Minibinder design against a bacterial toxin

The site on this toxin, from a candidate bacterial phylum, posed a mixed chemical problem. Lysines and arginines lay among aromatic and aliphatic side chains, so a binder had to cover nonpolar surface while leaving nearby charges paired or exposed to water.

The target sequence, possibly one domain of the toxin: MAFSIKFNEEKNQLLKATRRVSFEDVLEALKKKNLLADIAHPSQKHPRQQLYVVRIKDYAYAVPYITDTKKQEIFLKTIYPSRILTKIYLKGGNNEKNK

The 89-residue starting design: QSDIEADIDALAKRDPAAARMARRILNLVRDEGYSWREVGRILGLPIMVDEGEEDSSYVFDFPVDGKDVQLAFFVNKDSGEISLWAFIQ

Structure prediction before any mutation:
Amino acid sequence: MAFSIKFNEEKNQLLKATRRVSFEDVLEALKKKNLLADIAHPSQKHPRQQLYVVRIKDYAYAVPYITDTKKQEIFLKTIYPSRILTKIYLKGGNNEKNK
Amino acid sequence: QSDIEADIDALAKRDPAAARMARRILNLVRDEGYSWREVGRILGLPIMVDEGEEDSSYVFDFPVDGKDVQLAFFVNKDSGEISLWAFIQ
């Protein structure tokens, strides 16, 4: 992968303090196959906006990001928990014996 | 057509009731001058907020028509532009 991942450190500290998650947690999730989805924005007005769905501590988080292909950069905007995404990606499994 | 209007129109194709709520939230902020947190209180909706130097996000969770809806509004601090991500289950 040639893209560098960037983020705002002030936002990172805010997320650590208020949500106990960090952009470093996202980077770790990407390395360890905890990327659950990579979603394009449904509006055609946002061709460079996408969103990672990542697993952190058995919960799903949404991570909106912007891609700059000229600079080969991905900028992570924030991290927020989603009960909906958790239901879709972590609790809607196809194995009856595993909850 | 502005970016937020396009985002709401795209949502309306998926779920008109969720789009009506997104419009209601947006109007209270832009037209009535309430803060995002006040809108959560006025509408009785839980809200998660992260406010920063470059942008802020305001995430609302609510049920509509037996479905869960999560609306995330992103506000660029410099331009004032707003975008919307929505999840529905």

All structures were computed, as was every verdict on whether binding rose, fell or held; nothing was measured. Each variant was built on, and compared with, the best design so far, called the baseline.

(1) The G52T variant was predicted to bind the target far worse and was dropped. Gly52, in the binder's first strand, had only grazed target Lys11, and threonine found no lasting contact. In the binder's first helix, Asp7 and Ala10 lost their packing on target His41 and Ser43, although a few contacts formed elsewhere. The pose may have shifted, but the contacts did not explain so large a loss.

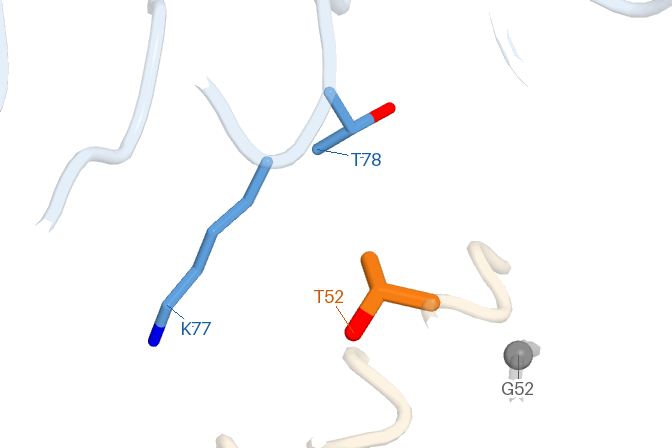
G52T near target Lys77 and Thr78, with the old binder laid onto the new pose; in close-ups the old side chain is gray, the new one orange and target residues blue. These views use one predicted model apiece and draw its polar contacts as dashes; a bond that most other predictions lack is treated as absent in the text.

(2) Carrying G52M, the modelled complex appeared more stable than the baseline. Methionine packed against Glu10 and Lys11 on a target helix, probably because its flexible, nonpolar chain could lie along their carbon stems. Binder Glu53 also no longer sat close to the like charge of target Glu10, which may have helped. This variant became the baseline.

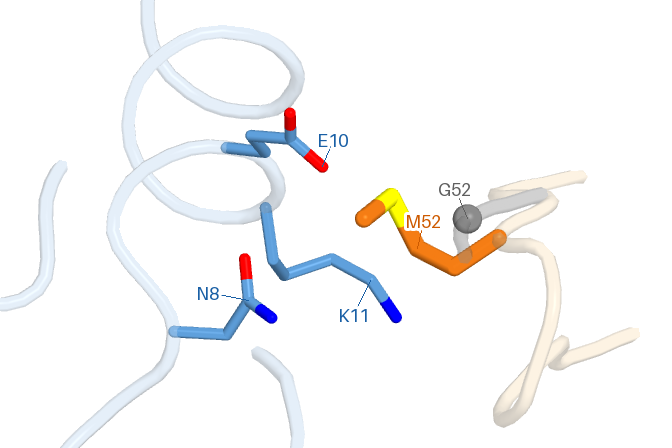
G52M with target Asn8, Glu10 and Lys11.

(3) The D3E, V49F and D68T variant, modelled with the target, was seemingly a much weaker binder and was discarded. In the binder's third strand, Thr68 still touched target Ile84 but could not form the aspartate's salt bridges to Arg83 and Lys87. Binder Glu3 kept target His46 and lost Lys45, while Phe49 gained a hydrogen bond to target Arg19 through its backbone. Binder Trp85 and Phe87 also slipped off target Pro42 and Tyr80, respectively. No single mutation could be blamed.

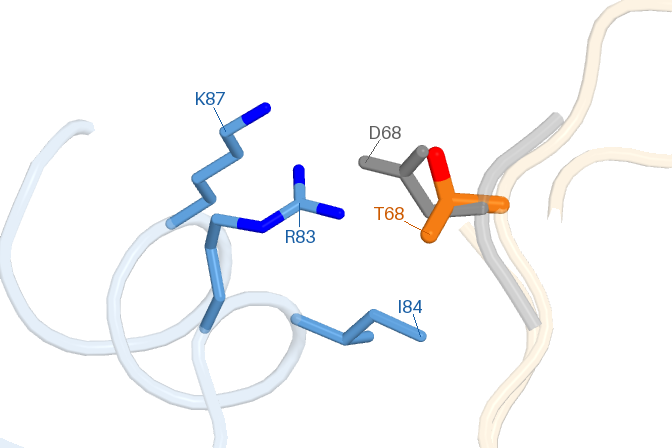
D68T with target Arg83, Ile84 and Lys87.

(4) The D3A, A10V and I88V variant was predicted to bind better and became the baseline. In the binder's first helix, Val10 packed on target Pro42 and Ser43, which alanine had scarcely reached. Ala3 largely gave up the aspartate's contact with target Lys45 and His46, and Val88, like the isoleucine before it, only brushed target Ile84. Fuller coverage of the proline-bearing loop was a plausible source of the gain, though the mutations were not separated.

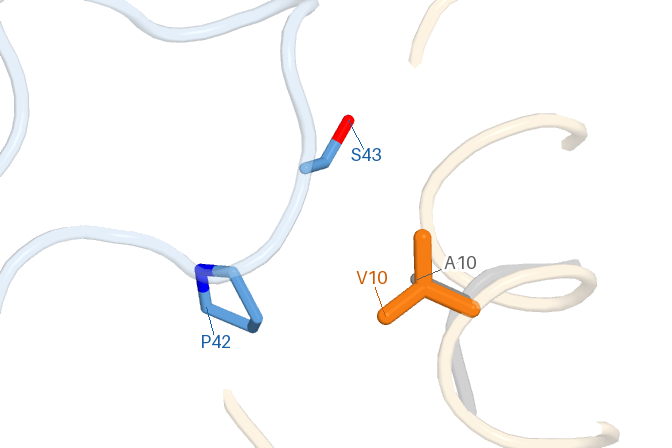
A10V with target Pro42 and Ser43.

(5) Carrying M52T, the modelled complex appeared as stable as the baseline, which retained methionine. Threonine now packed on target Glu10 and Lys11 as methionine had. Binder Glu54 gained a hydrogen bond to target Asn8, while Asp55 lost its backbone bond to target Lys11. Since threonine had fared badly in the starting design, its effect seemed to depend on the surrounding sequence and pose.

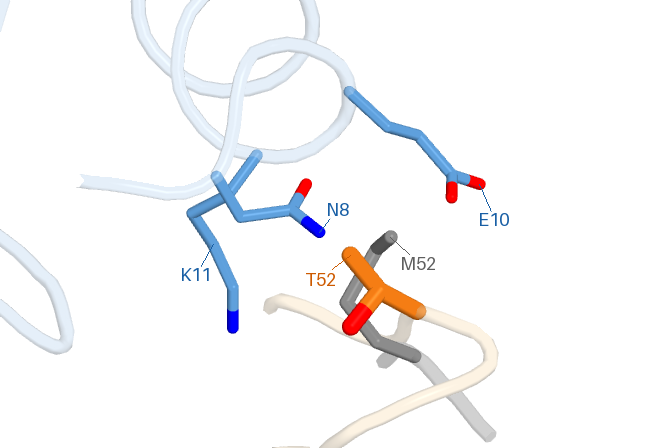
M52T with target Asn8, Glu10 and Lys11.

(6) The Q1M, M52H and V59L variant was seemingly a far weaker binder in the model and was set aside. Binder His52 hydrogen-bonded to target Asn8 and stayed on Lys11 but left Glu10. Nearby, binder Asp50 lost its salt bridge to target Arg19, and Asp55 its backbone bond to Lys11. Binder Met1 and Leu59 preserved the earlier contacts with target Lys45 and Tyr80. Disruption around the first strand may have outweighed a new salt bridge from binder Asp61 to target Arg83.

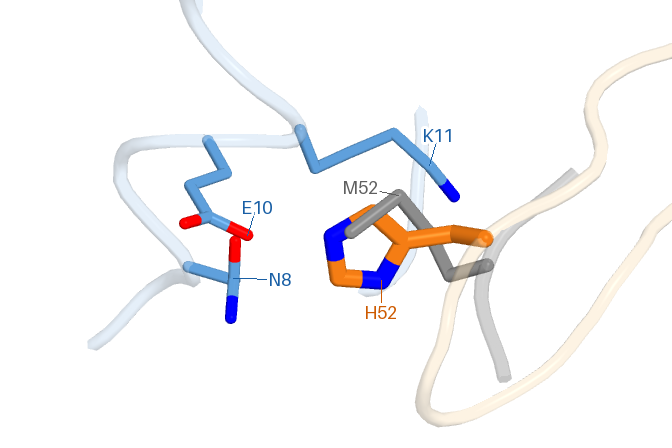
M52H with target Asn8, Glu10 and Lys11.

(7) The R23Q variant brought no predicted gain or loss and was not kept. Position 23, in the binder's second helix, made no persistent target contact as either arginine or glutamine, so its charge apparently mattered little.

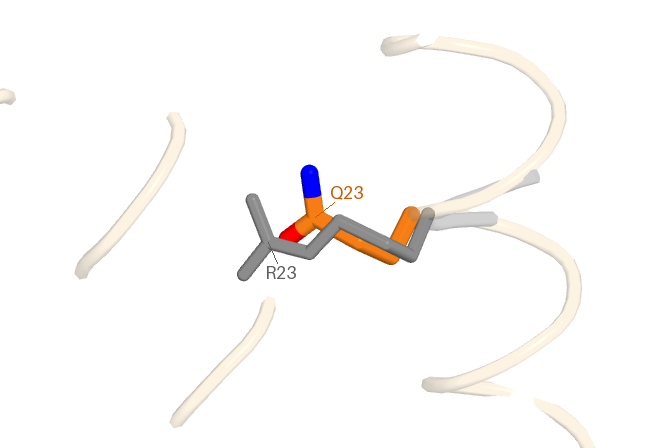
R23Q, with no target residue close enough to be drawn.

(8) Carrying W85N, the modelled complex appeared far less stable, so tryptophan stayed. From the binder's fourth strand, Trp85 had spread across target Ile39, Ala40, His41, Pro42, Gln49, Gln50 and Leu51, and hydrogen-bonded to Gln49. Asparagine managed only a hydrogen bond to His41 and contact with Leu51. The backbone bond from binder Leu84 to target His41 also disappeared, as did the salt bridge from binder Asp55 to target Lys11. A small polar group evidently could not replace the broad surface buried by the indole ring.

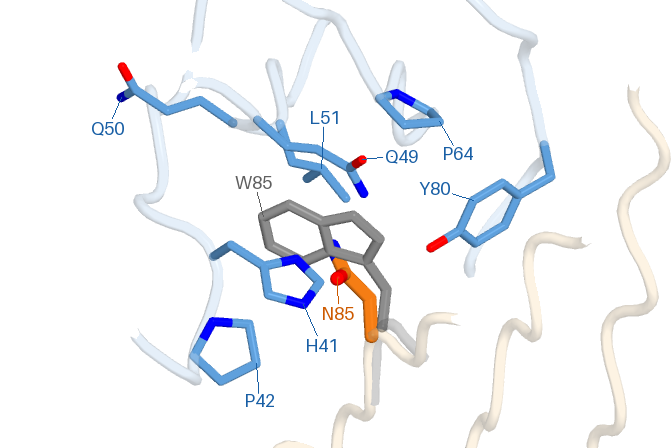
W85N with target His41, Pro42, Gln49, Gln50, Leu51, Pro64 and Tyr80.

(9) The D68Q variant was seemingly no different as a binder in the model, and the baseline stood. Glutamine stayed against target Ile84 but gave up the salt bridges to Arg83 and Lys87. Those pairs may have been worth little because water competed for them. Their loss alone was therefore an unlikely explanation for variant 3.

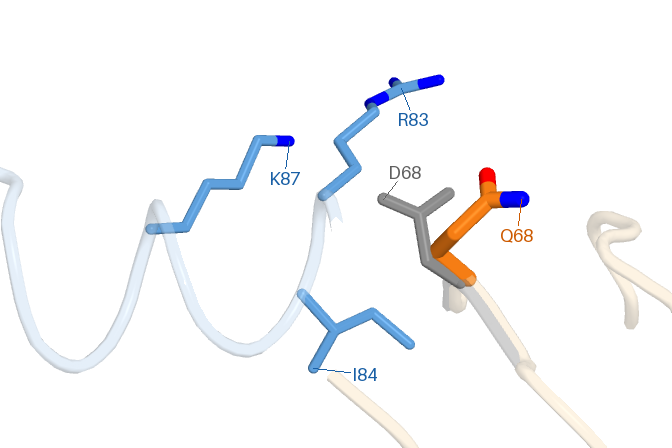
D68Q with target Arg83, Ile84 and Lys87.

(10) The A6G, D50S and A72S variant was predicted to bind far worse and was dropped. Binder Asp50 had bridged target Lys11 and Arg19; serine hydrogen-bonded to Arg19 and Thr78 but offered no charge. Binder Met52 moved from target Glu10 and Lys11 to Lys77. Binder Gly6 lost contact with target Lys45, and Ser72 traded packing on target Tyr80 for a hydrogen bond. Losing the carboxylate was a reasonable suspect, but glycine could also have destabilized the binder's helix.

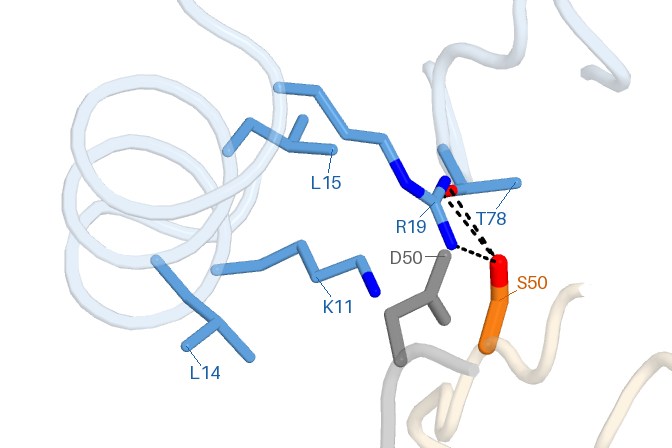
D50S with target Lys11, Leu14, Leu15, Arg19 and Thr78.

(11) Carrying S83E, W85F and Q89R, the modelled complex appeared much less stable, and none was retained. Binder Phe85 covered most of the tryptophan's patch but lost target Ala40 and the hydrogen bond to Gln49. Binder Glu83 left target His46 for a salt bridge with Arg48 and a hydrogen bond to Gln49. Binder Arg89 shifted from target Ile84 toward the like-charged Lys87, and Gln70 lost its bond to the target Pro81 backbone. Any of these could have contributed, so phenylalanine's own cost remained unknown.

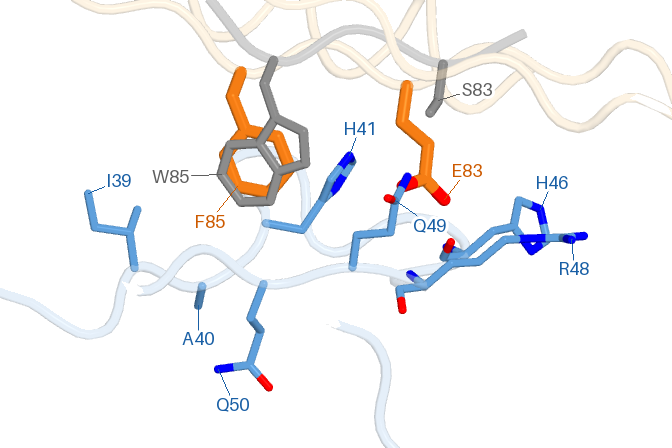
W85F and S83E with target Ile39, Ala40, His41, His46, Arg48, Gln49 and Gln50.

(12) The A6S variant was seemingly unchanged in predicted binding and was not adopted. Serine, in the binder's first helix, stayed against target Lys45 and added a hydrogen bond to Ser43. That bond may merely have replaced one to water, or been offset as binder Asp55 lost its salt bridge to target Lys11 and Trp85 left target Pro42.

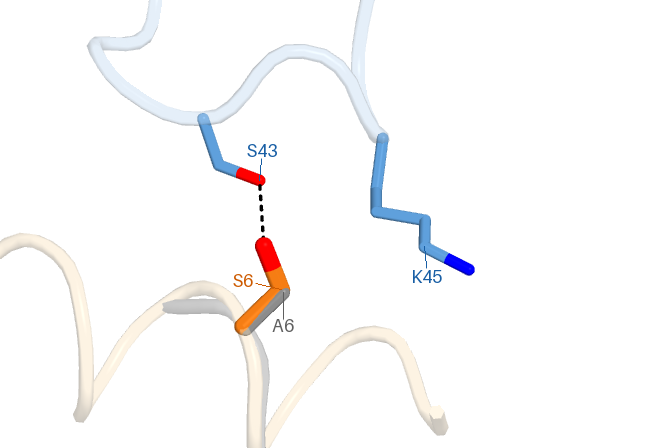
A6S with target Ser43 and Lys45.

(13) The V49L variant offered no predicted gain or loss, and valine stayed. Valine, in the binder's first strand, had hardly reached target Arg19, whereas Leu49 hydrogen-bonded to it through the backbone. The larger side chain itself found no new packing, which may explain the level result.

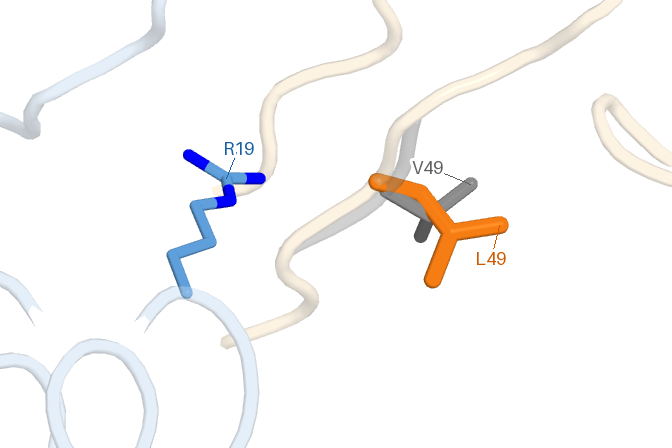
V49L with target Arg19.

(14) Carrying D68E, the modelled complex appeared as stable as the baseline, which kept aspartate. Glutamate preserved the salt bridge to target Arg83 and the contact with Ile84 but lost Lys87. Together with D68Q, this suggested that neither charge nor exact length was critical at binder position 68.

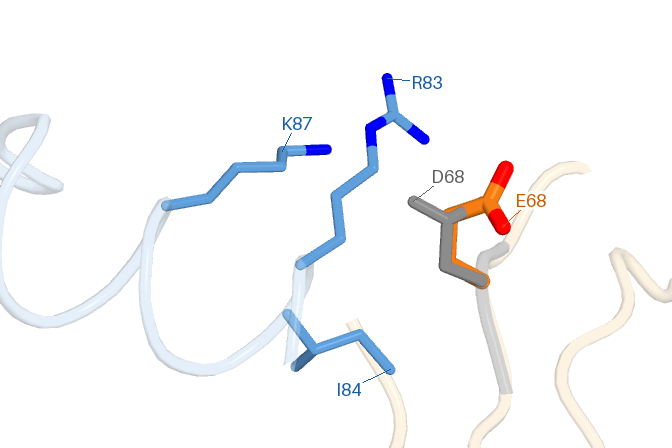
D68E with target Arg83, Ile84 and Lys87.

(15) The M52N, D55E and A72Q variant was seemingly a much weaker binder in the model and was discarded. Binder Asn52 left target Glu10 and only skimmed Lys11. In the binder's second strand, Glu55 paired with target Lys77, abandoning the aspartate's salt bridge and backbone bond to Lys11. Binder Gln72 and Gln70 both lost their packing on target Tyr80, although Met48, Asp50 and Ser57 made new contacts with that ring. The grip on Lys11 and the fit around Tyr80 had changed together, and either could have been costly.

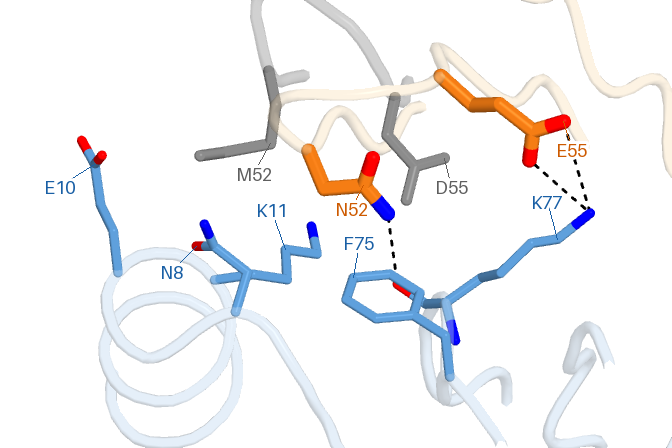
D55E and M52N with target Asn8, Glu10, Lys11, Phe75 and Lys77.

(16) The A6Q, Q70M and F74W variant was predicted to bind far worse and was dropped. In the binder's third strand, Met70 touched target Tyr80 and Ile84 but could not reproduce the glutamine's hydrogen bonds to Ser82 and the Pro81 backbone. Binder Trp74 kept target Pro64 but turned from Lys77 and Thr78 toward Gln49. Binder Gln6 remained on target Lys45, while Asp7 and Val10 lost their hold on Ser43. Lost hydrogen bonds and an oversized ring were both plausible causes.

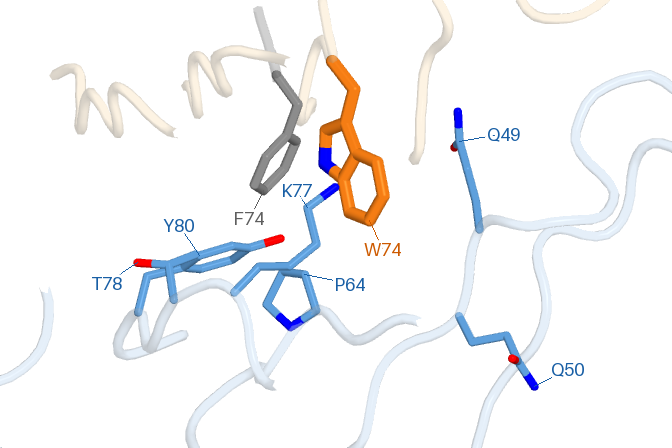
F74W with target Gln49, Gln50, Pro64, Lys77, Thr78 and Tyr80.

(17) Carrying A3F, the modelled complex appeared no more or less stable, so alanine stayed. Phenylalanine, near the start of the binder's first helix, packed on target Lys45 and His46, which alanine had only grazed. Meanwhile, binder Asp55 lost its salt bridge to target Lys11, and Trp85 its packing on target Gln49. Extra bulk at this edge seemed to bring no net benefit.

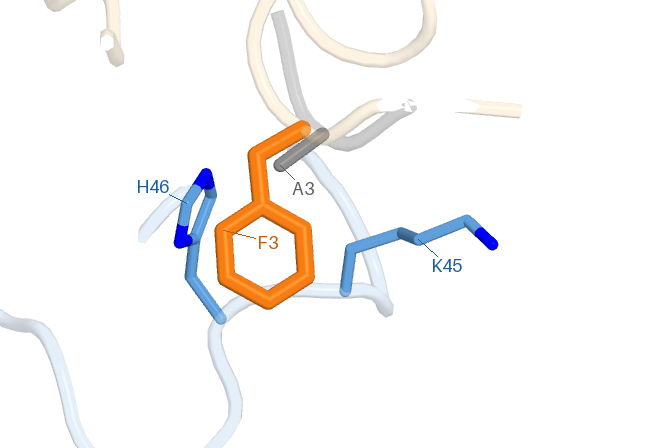
A3F with target Lys45 and His46.

The best design was variant 4, carrying G52M, D3A, A10V and I88V. It was predicted to bind far better than the starting design, with a confidently modelled interface.

Its sequence: QSAIEADIDVLAKRDPAAARMARRILNLVRDEGYSWREVGRILGLPIMVDEMEEDSSYVFDFPVDGKDVQLAFFVNKDSGEISLWAFVQ

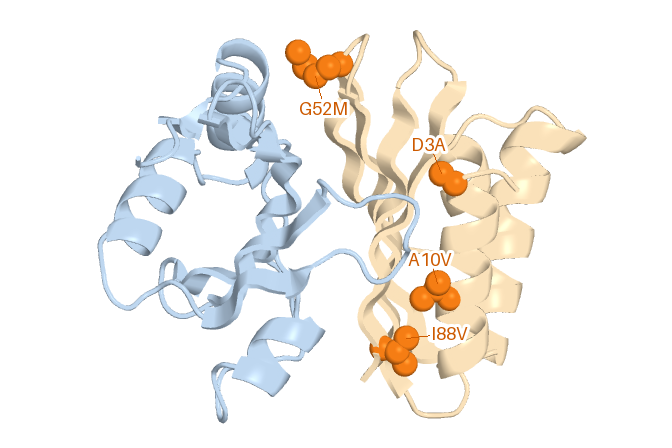
The final complex, with the target pale blue, the binder pale orange and side chains that differ from the start as orange spheres.

The predictions favored a large aromatic anchor at binder position 85, with tryptophan covering the target's Ile39 to Pro42 and Gln49 to Leu51. They also favored a side chain at 52 that packed on target Glu10 and Lys11, which methionine did, as did threonine in the improved background. Evidence from combined mutations was less certain. It supported valine at 10 against target Pro42, aspartates at 50 and 55 toward the target's Lys11 and Arg19 patch, glutamine at 70 for hydrogen bonds to target Pro81 and Ser82, alanine at 72 against target Tyr80, and phenylalanine at 74 against target Pro64 and Thr78.

Binder positions 3, 6, 23, 49 and 68 tolerated the single mutations tried, and extra contacts there brought no predicted gain. The changes to avoid were a small polar residue at 85 and, more tentatively, combinations that loosened the hold on target Lys11 and Arg19 or disturbed the fit along Tyr80 to Ser82.